The binder covers a surface of its target, a transposase, where a leucine-bearing helix near the N-terminus meets neighboring strands and loops. The binder is a helical miniprotein of 67 residues.

Target sequence: MSAAAETLISLLLPEGILDYFELTQVEKEGKMLNIYLEEKNIAPDGYSNKDLESKGFFPEVSIQDFPIRGQKVALCIKRRRWTVKKTGEIISRDWDLVRKGARMTTEFGLFLKGIFG

Starting binder sequence: SAEDERLARIFEAAAAASRRRMASSSPEAREEGEIIRALIRRILGALERTPGKEGLARTLARLLGLN

Every structure and binding outcome here is computed, and none comes from an experiment. Each round makes substitutions in the binder and compares the variant with the running best, initially the starting design.

## Round 1

Q: What happens with p.Ile36Asn + p.Leu39Phe, both in the binder's second helix?

A: The pair is predicted to impair binding. Binder Leu39 nestles among target Ala5, Leu8, Ile9 and Leu33, while Ile36 only grazes target Ser2, Ala5 and Leu8. The variant cannot be placed reliably, so its contacts are unknown. A rigid ring may crowd the pocket, or asparagine may weaken the helix. The starting design stays.

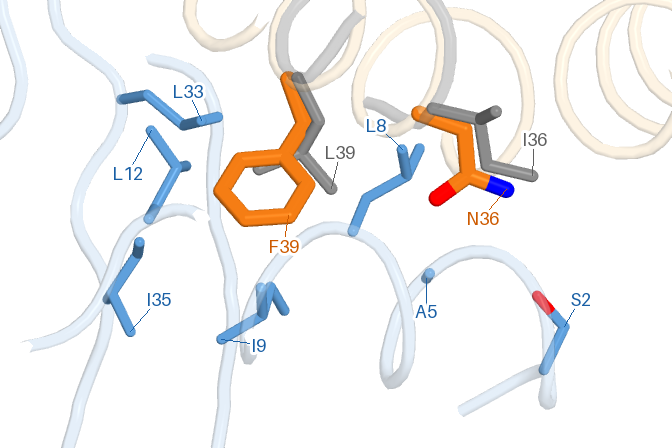
The p.Ile36Asn + p.Leu39Phe variant is overlaid on the earlier pose near target Ala5, Leu8, Ile9 and Leu33, with old side chains gray, new ones orange and target residues blue. Throughout, dashed lines are the polar contacts of just the one model drawn; the text follows the consensus of the predictions, so the two can differ.

## Round 2

Q: How does p.Leu39Lys fare on its own?

A: It is predicted to bind worse and is dropped. No dependable pose emerges, but the nonpolar surroundings of binder Leu39 suggest a reason. Lysine would have to shed water from its charged tip with little to compensate among target Ala5, Leu8, Ile9 and Leu33.

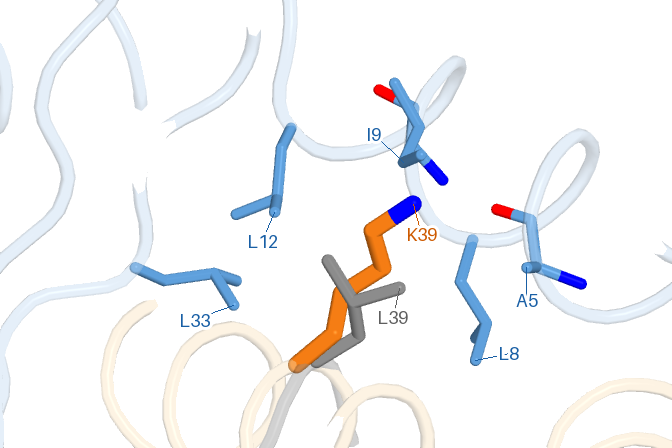
The p.Leu39Lys variant is superimposed on the earlier pose among target Ala5, Leu8, Ile9 and Leu33.

## Round 3

Q: What does p.Glu3Pro do at the beginning of the first helix?

A: It is expected to reduce affinity, so the starting design remains. Binder Glu3 has no lasting contact with the target, and the variant's placement is uncertain, so contacts do not explain this result. Proline, which lacks a backbone amide hydrogen, might disturb the helix.

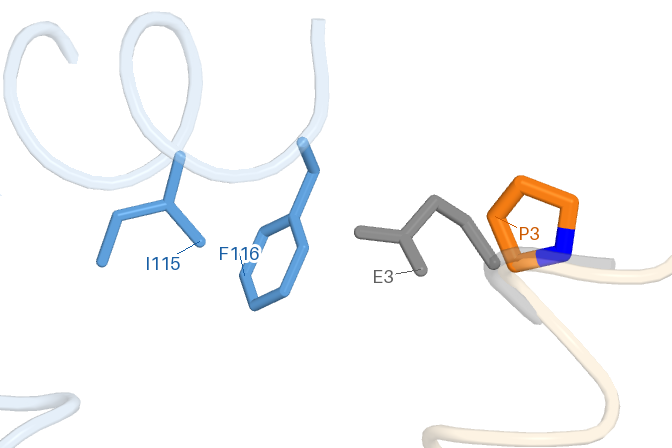
The p.Glu3Pro variant is laid over the earlier pose, with target Ile115 and Phe116.

## Round 4

Q: What follows from p.Leu39Lys + p.Ala46Arg, two turns apart on the second helix?

A: The result is a predicted loss, and neither is kept. Binder Ala46 has no regular partner on the target, and the variant finds no clear binding position. Lysine in place of the nonpolar Leu39 is already unfavorable alone, so arginine's own effect remains unknown.

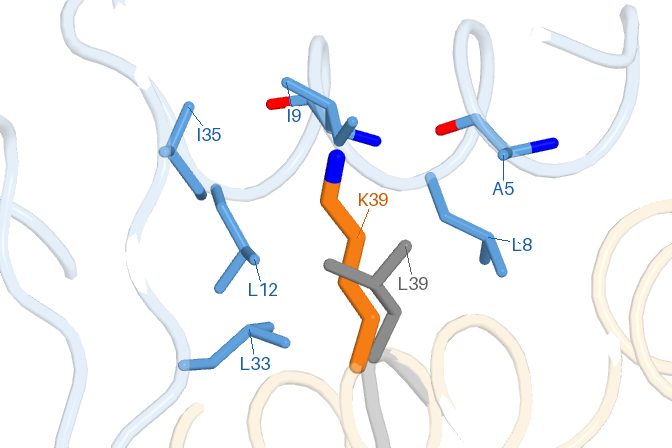
The p.Leu39Lys substitution is overlaid on the earlier pose beside target Leu8, Ile9, Leu12 and Leu33.

## Round 5

Q: How does p.Glu3Arg + p.Ile36Val compare with the running best?

A: It is predicted to destabilize the complex and is set aside. Arginine reverses a charge that makes no steady target contact, while valine shortens a side chain that brushes target Ser2, Ala5 and Leu8. With no trustworthy pose for the variant, these sparse contacts leave the cause open.

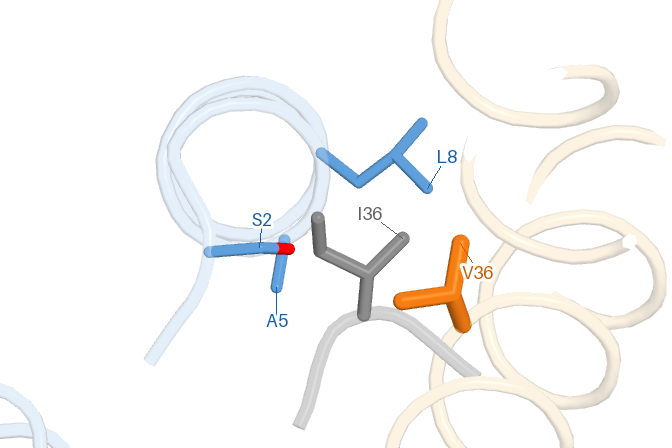
The p.Ile36Val substitution appears with target Ser2, Ala5 and Leu8.

## Round 6

Q: What is the effect of p.Ala17Glu in the first helix?

A: It is predicted to improve binding and becomes the running best. Binder Ala17 scarcely reaches target Ala4, whereas the longer glutamate rests against it. Elsewhere, binder Arg49 gains a hydrogen bond to the backbone of target Arg69, and binder Ile43 loses contact with target Leu11. The benefit may come from added reach or a small adjustment in how the binder sits.

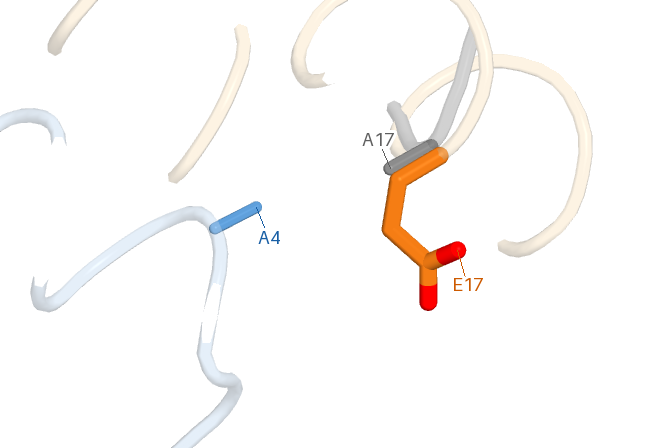
The p.Ala17Glu substitution is shown beside target Ala4.

## Round 7

Q: Where does p.Ile36Arg + p.Ile40Val, in the second helix, leave the design?

A: It is predicted to bind far worse and is discarded. Binder Ile36 skims the start of the target's first helix, and Ile40 leans on target Leu8. The new contacts are unresolved, but arginine may bring too much bulk and charge, while valine may fall short of that leucine.

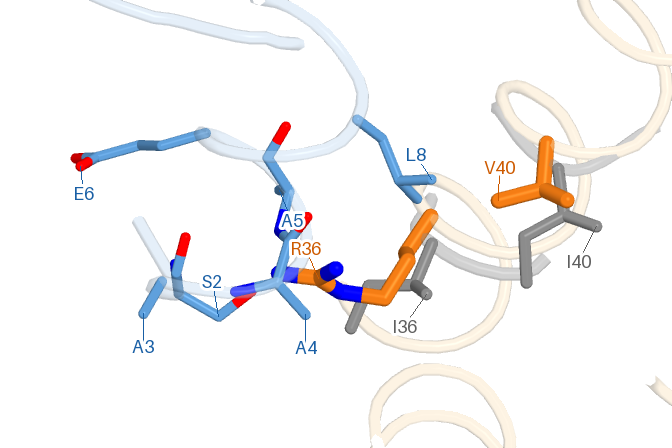
The p.Ile36Arg + p.Ile40Val variant is placed on the earlier pose near target Ser2, Ala4, Ala5 and Leu8.

## Round 8

Q: What comes of p.Glu17Leu + p.Ile43Lys, in the first and second helices?

A: A large predicted loss follows, and the running best stands. Binder Glu17 touches target Ala4, while Ile43 lies against target Leu8 and Leu12. The variant has no reliable placement. A charge beside those leucines is a plausible cause, although the two substitutions are not separated.

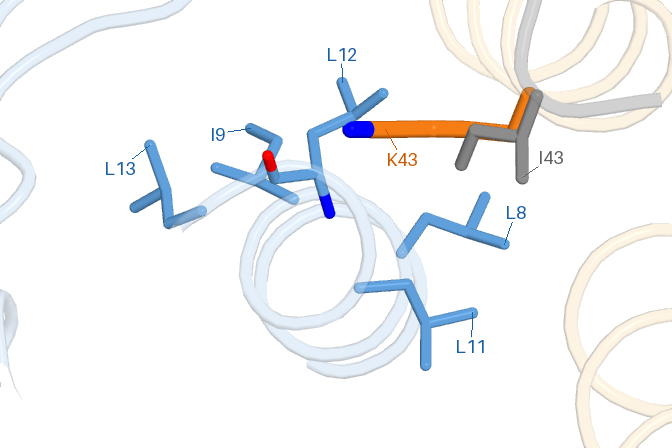
The p.Ile43Lys substitution is overlaid on the earlier pose near target Leu8, Leu11 and Leu12.

## Round 9

Q: How does the complex respond to p.Ile35Glu + p.Ala46Phe in the second helix?

A: The pair is predicted to destabilize it greatly and is not retained. In the running best, binder Ile35 covers target Val26, and Ala46 meets target Ile68. No convincing pose is found for the variant. Glutamate may suit the valine poorly, and phenylalanine may be too large beside the target loop.

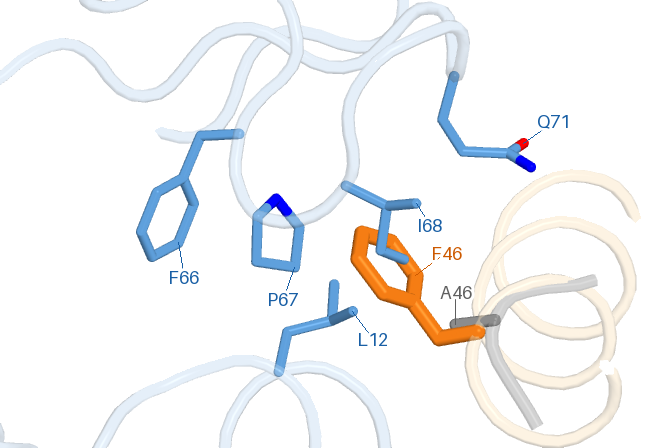
The p.Ala46Phe substitution is superimposed on the earlier pose beside target Phe66, Pro67 and Ile68.

## Round 10

Q: What does p.Leu39Trp + p.Arg42Ser do in the middle of the second helix?

A: It is expected to reduce affinity sharply and is dropped. Binder Arg42 hydrogen-bonds to the backbone of target Lys31 and Lys72 and touches target Val73. The variant's arrangement is uncertain, but serine probably cannot span that distance, and tryptophan may overfill the pocket that holds binder Leu39.

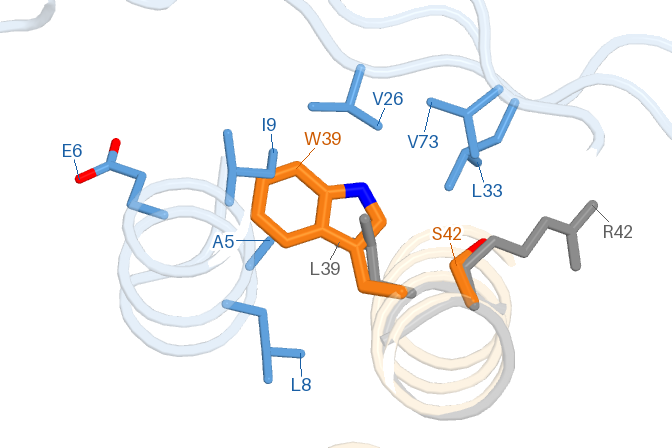
The p.Leu39Trp + p.Arg42Ser variant is laid over the earlier pose near target Leu8, Ile9, Leu33 and Val73.

## Round 11

Q: What happens with p.Leu7Lys + p.Glu32Ser, in the first and second helices?

A: Together they are predicted to impair binding severely, so neither stays. Binder Leu7 rests on target Leu11, while Glu32 lightly touches target Met1 and Ser2. The new contacts cannot be established. Losing the nonpolar leucine pairing could matter, as could shortening the glutamate.

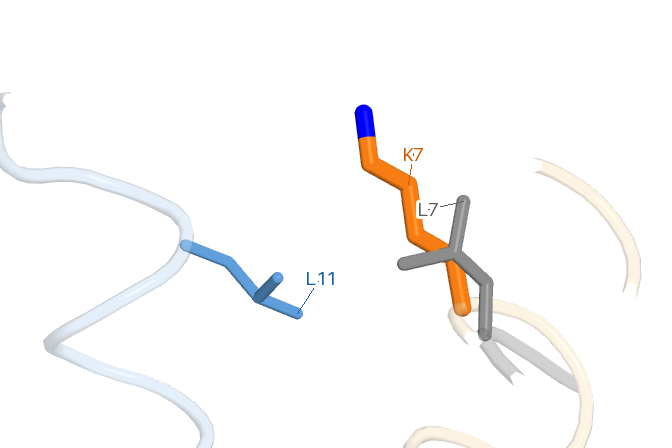
The p.Leu7Lys substitution is drawn with target Leu11.

## Round 12

Q: How does p.Glu32Ser + p.Ile36Arg fare, with the substitutions one turn apart?

A: This variant is predicted to bind much worse and is rejected. Both original residues lightly touch the target's N-terminal end, and their replacements yield no settled pose. Each substitution has already appeared in another strongly unfavorable pair, so either or both could be responsible.

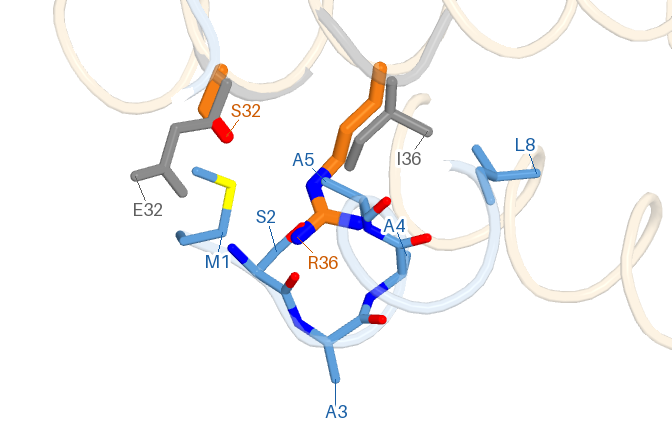
The p.Glu32Ser + p.Ile36Arg variant is overlaid on the earlier pose near target Met1, Ser2, Ala4 and Ala5.

## Round 13

Q: What follows from p.Ile40Leu + p.Arg41Met, neighbors in the second helix?

A: The pair is expected to enhance affinity greatly and joins the running best. Binder Leu40 keeps isoleucine's contact with target Leu8, and Met41 lies against target Arg69, whereas Arg41 has no steady partner. Leucine generally favors helices more than isoleucine does, and methionine may relieve repulsion between arginines, but neither can be credited alone.

The wider interface changes too. Binder Ala38 reaches target Gln71, and binder Arg42 gains contact with target Leu12 and a salt bridge to target Asp65. Binder Ile10, Phe11 and Glu17 release target Leu11, Leu8 and Ala4, respectively, suggesting greater reliance on the second helix.

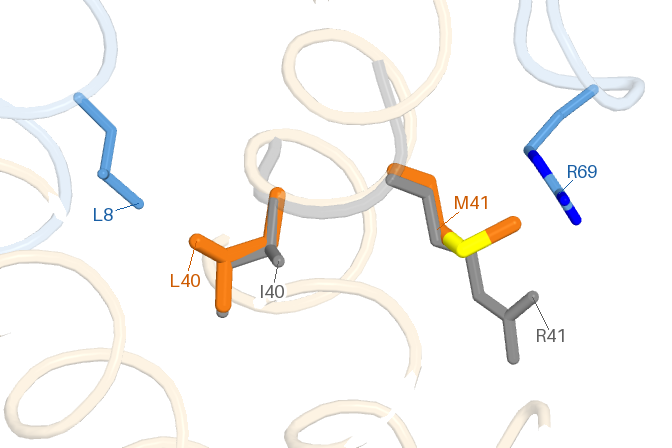
The p.Ile40Leu + p.Arg41Met substitutions appear with target Leu8 and Arg69, with the old binder laid onto the new pose.

## Round 14

Q: What does adding a hydroxyl to the second helix through p.Ala38Ser do?

A: Predicted binding is about the same, so alanine stays. Binder Ser38 preserves the contacts with target Lys28, Leu33 and Gln71 and adds hydrogen bonds to that lysine and glutamine. These bonds may merely repay the cost of taking polar groups out of water.

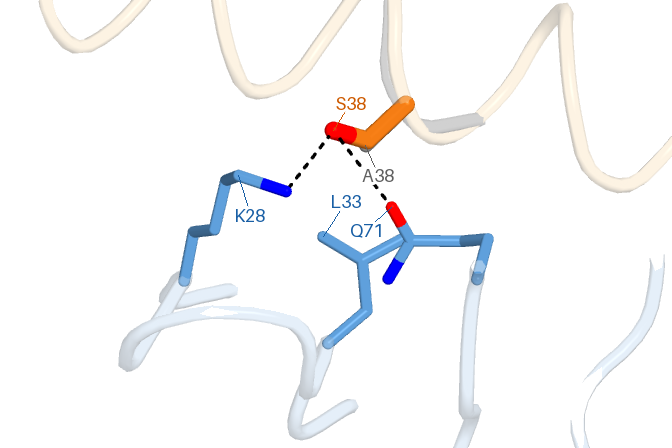
The p.Ala38Ser substitution is shown among target Lys28, Leu33 and Gln71.

## Round 15

Q: How does p.Arg42Leu, one turn farther along, affect the complex?

A: Its predicted stability is essentially unchanged, and arginine is retained. Leucine gives up the salt bridge to target Asp65 and the hydrogen bonds to the backbone of target Phe66 and Gln71. It still touches target Leu12, Ile68, Gln71 and Val73, and binder Ile35 gains target Leu33. Nonpolar packing apparently offsets the missing polar bonds.

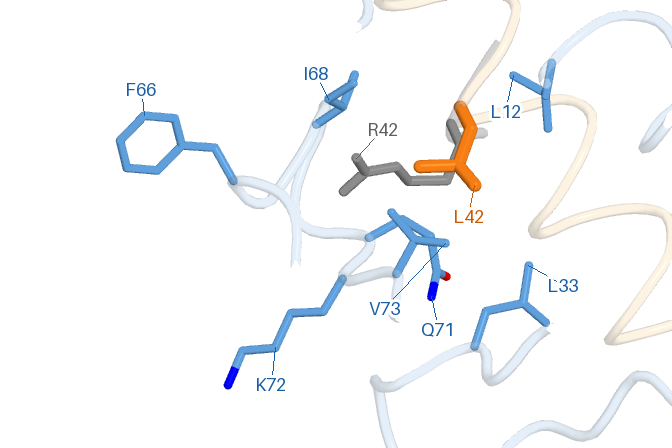
The p.Arg42Leu substitution appears with target Leu12, Phe66, Ile68, Gln71 and Val73.

## Round 16

Q: What comes of p.Ala13Ser + p.Ala46Val, in the first and second helices?

A: There is a predicted gain, and both carry forward. Binder position 13 has no steady target contact before or after. Binder Ala46 touches target Phe108 at this stage, whereas Val46 meets target Ile68 and Leu112. Meanwhile, binder Arg42 loses target Leu12. A snugger nonpolar fit for valine is plausible, although serine's contribution is not isolated.

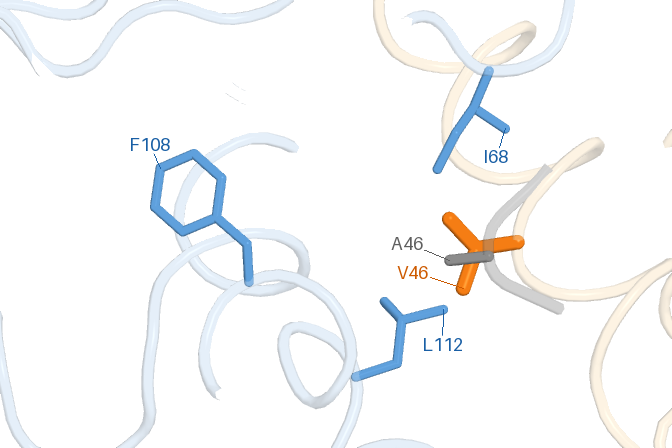
The p.Ala46Val substitution is drawn with target Ile68, Phe108 and Leu112.

## Round 17

Q: Where does p.Ala38Asp + p.Arg42Ile, in the second helix, leave the design?

A: It is predicted to bind worse and is not kept. Binder Asp38 forms a salt bridge with target Lys28 but loses target Leu33, which binder Ile35 picks up. Binder Ile42 touches target Leu12, Gln71 and Val73, without arginine's polar bonds or its contact with target Ile68. The new salt bridge seems insufficient to cover these losses.

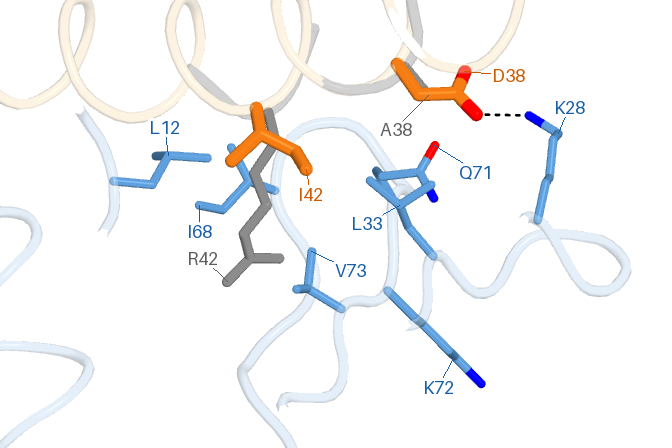
The p.Ala38Asp + p.Arg42Ile substitutions are shown with target Leu12, Lys28, Leu33, Gln71 and Val73.

## Round 18

Q: What is the effect of p.Ala2Pro + p.Ala38Asp?

A: The combination is predicted to destabilize the complex, so the running best holds. Binder position 2, at the start of the first helix, has no lasting target contact in either form. Binder Asp38 again pairs with target Lys28, here losing target Leu33 and Gln71, and binder Leu39 also loses target Leu33.

Binder Arg42 trades its bonds with target Asp65 and Phe66 for a backbone hydrogen bond to target Lys31 and contact with target Leu33. Aspartate may unsettle its neighbors, though it is never tested alone.

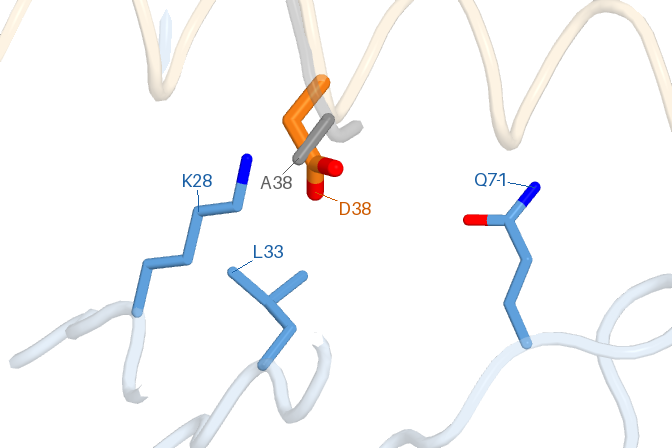
The p.Ala38Asp substitution appears beside target Lys28, Leu33 and Gln71.

## The overall best

The best design comes from round 16 and is predicted to bind far better than the start, with a confidently modelled interface. It carries p.Ala13Ser + p.Ala17Glu + p.Ile40Leu + p.Arg41Met + p.Ala46Val.

Final binder sequence: SAEDERLARIFESAAAESRRRMASSSPEAREEGEIIRALLMRILGVLERTPGKEGLARTLARLLGLN

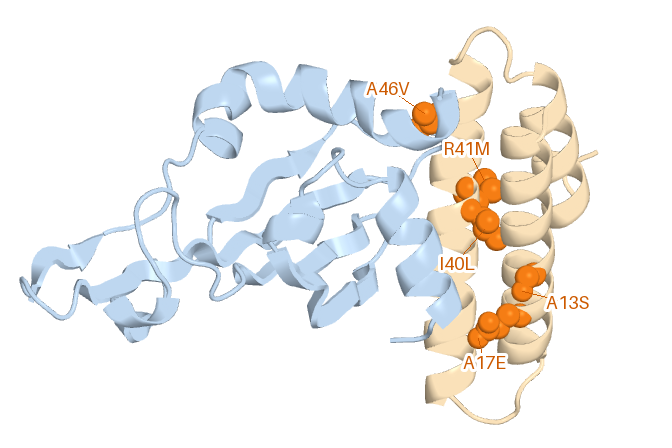
The final complex shows the target in pale blue and the binder in pale orange, with side chains that differ from the start as orange spheres.

## What this target wants

The predictions favor an aliphatic face on the binder's second helix. Leu39 sits among target Ala5, Leu8, Ile9 and Leu33, with Leu40 and Ile43 also covering target Leu8. Binder Ile35 meets target Val26, Ile36 meets target Ala4, and the compact Val46 meets target Ile68 and Leu112. From the first helix, binder Leu7, Ile10 and Ala14 add nonpolar contacts.

Around that face, binder Glu32 hydrogen-bonds to target Ser2, while Met41 and Leu44 lie against target Arg69 and Glu48 pairs with its charge. Binder position 38 suits a small, uncharged alanine or serine, and position 42 accepts arginine or leucine about equally.

The predictions disfavor lysine at binder position 39 and proline at 3. Paired substitutions also caution, less conclusively, against aromatic rings at 39 or 46 and charges at 7, 35, 36, 38 or 43. Overall, they favor well-fitted nonpolar packing, and an extra hydrogen bond or salt bridge does not guarantee a predicted gain.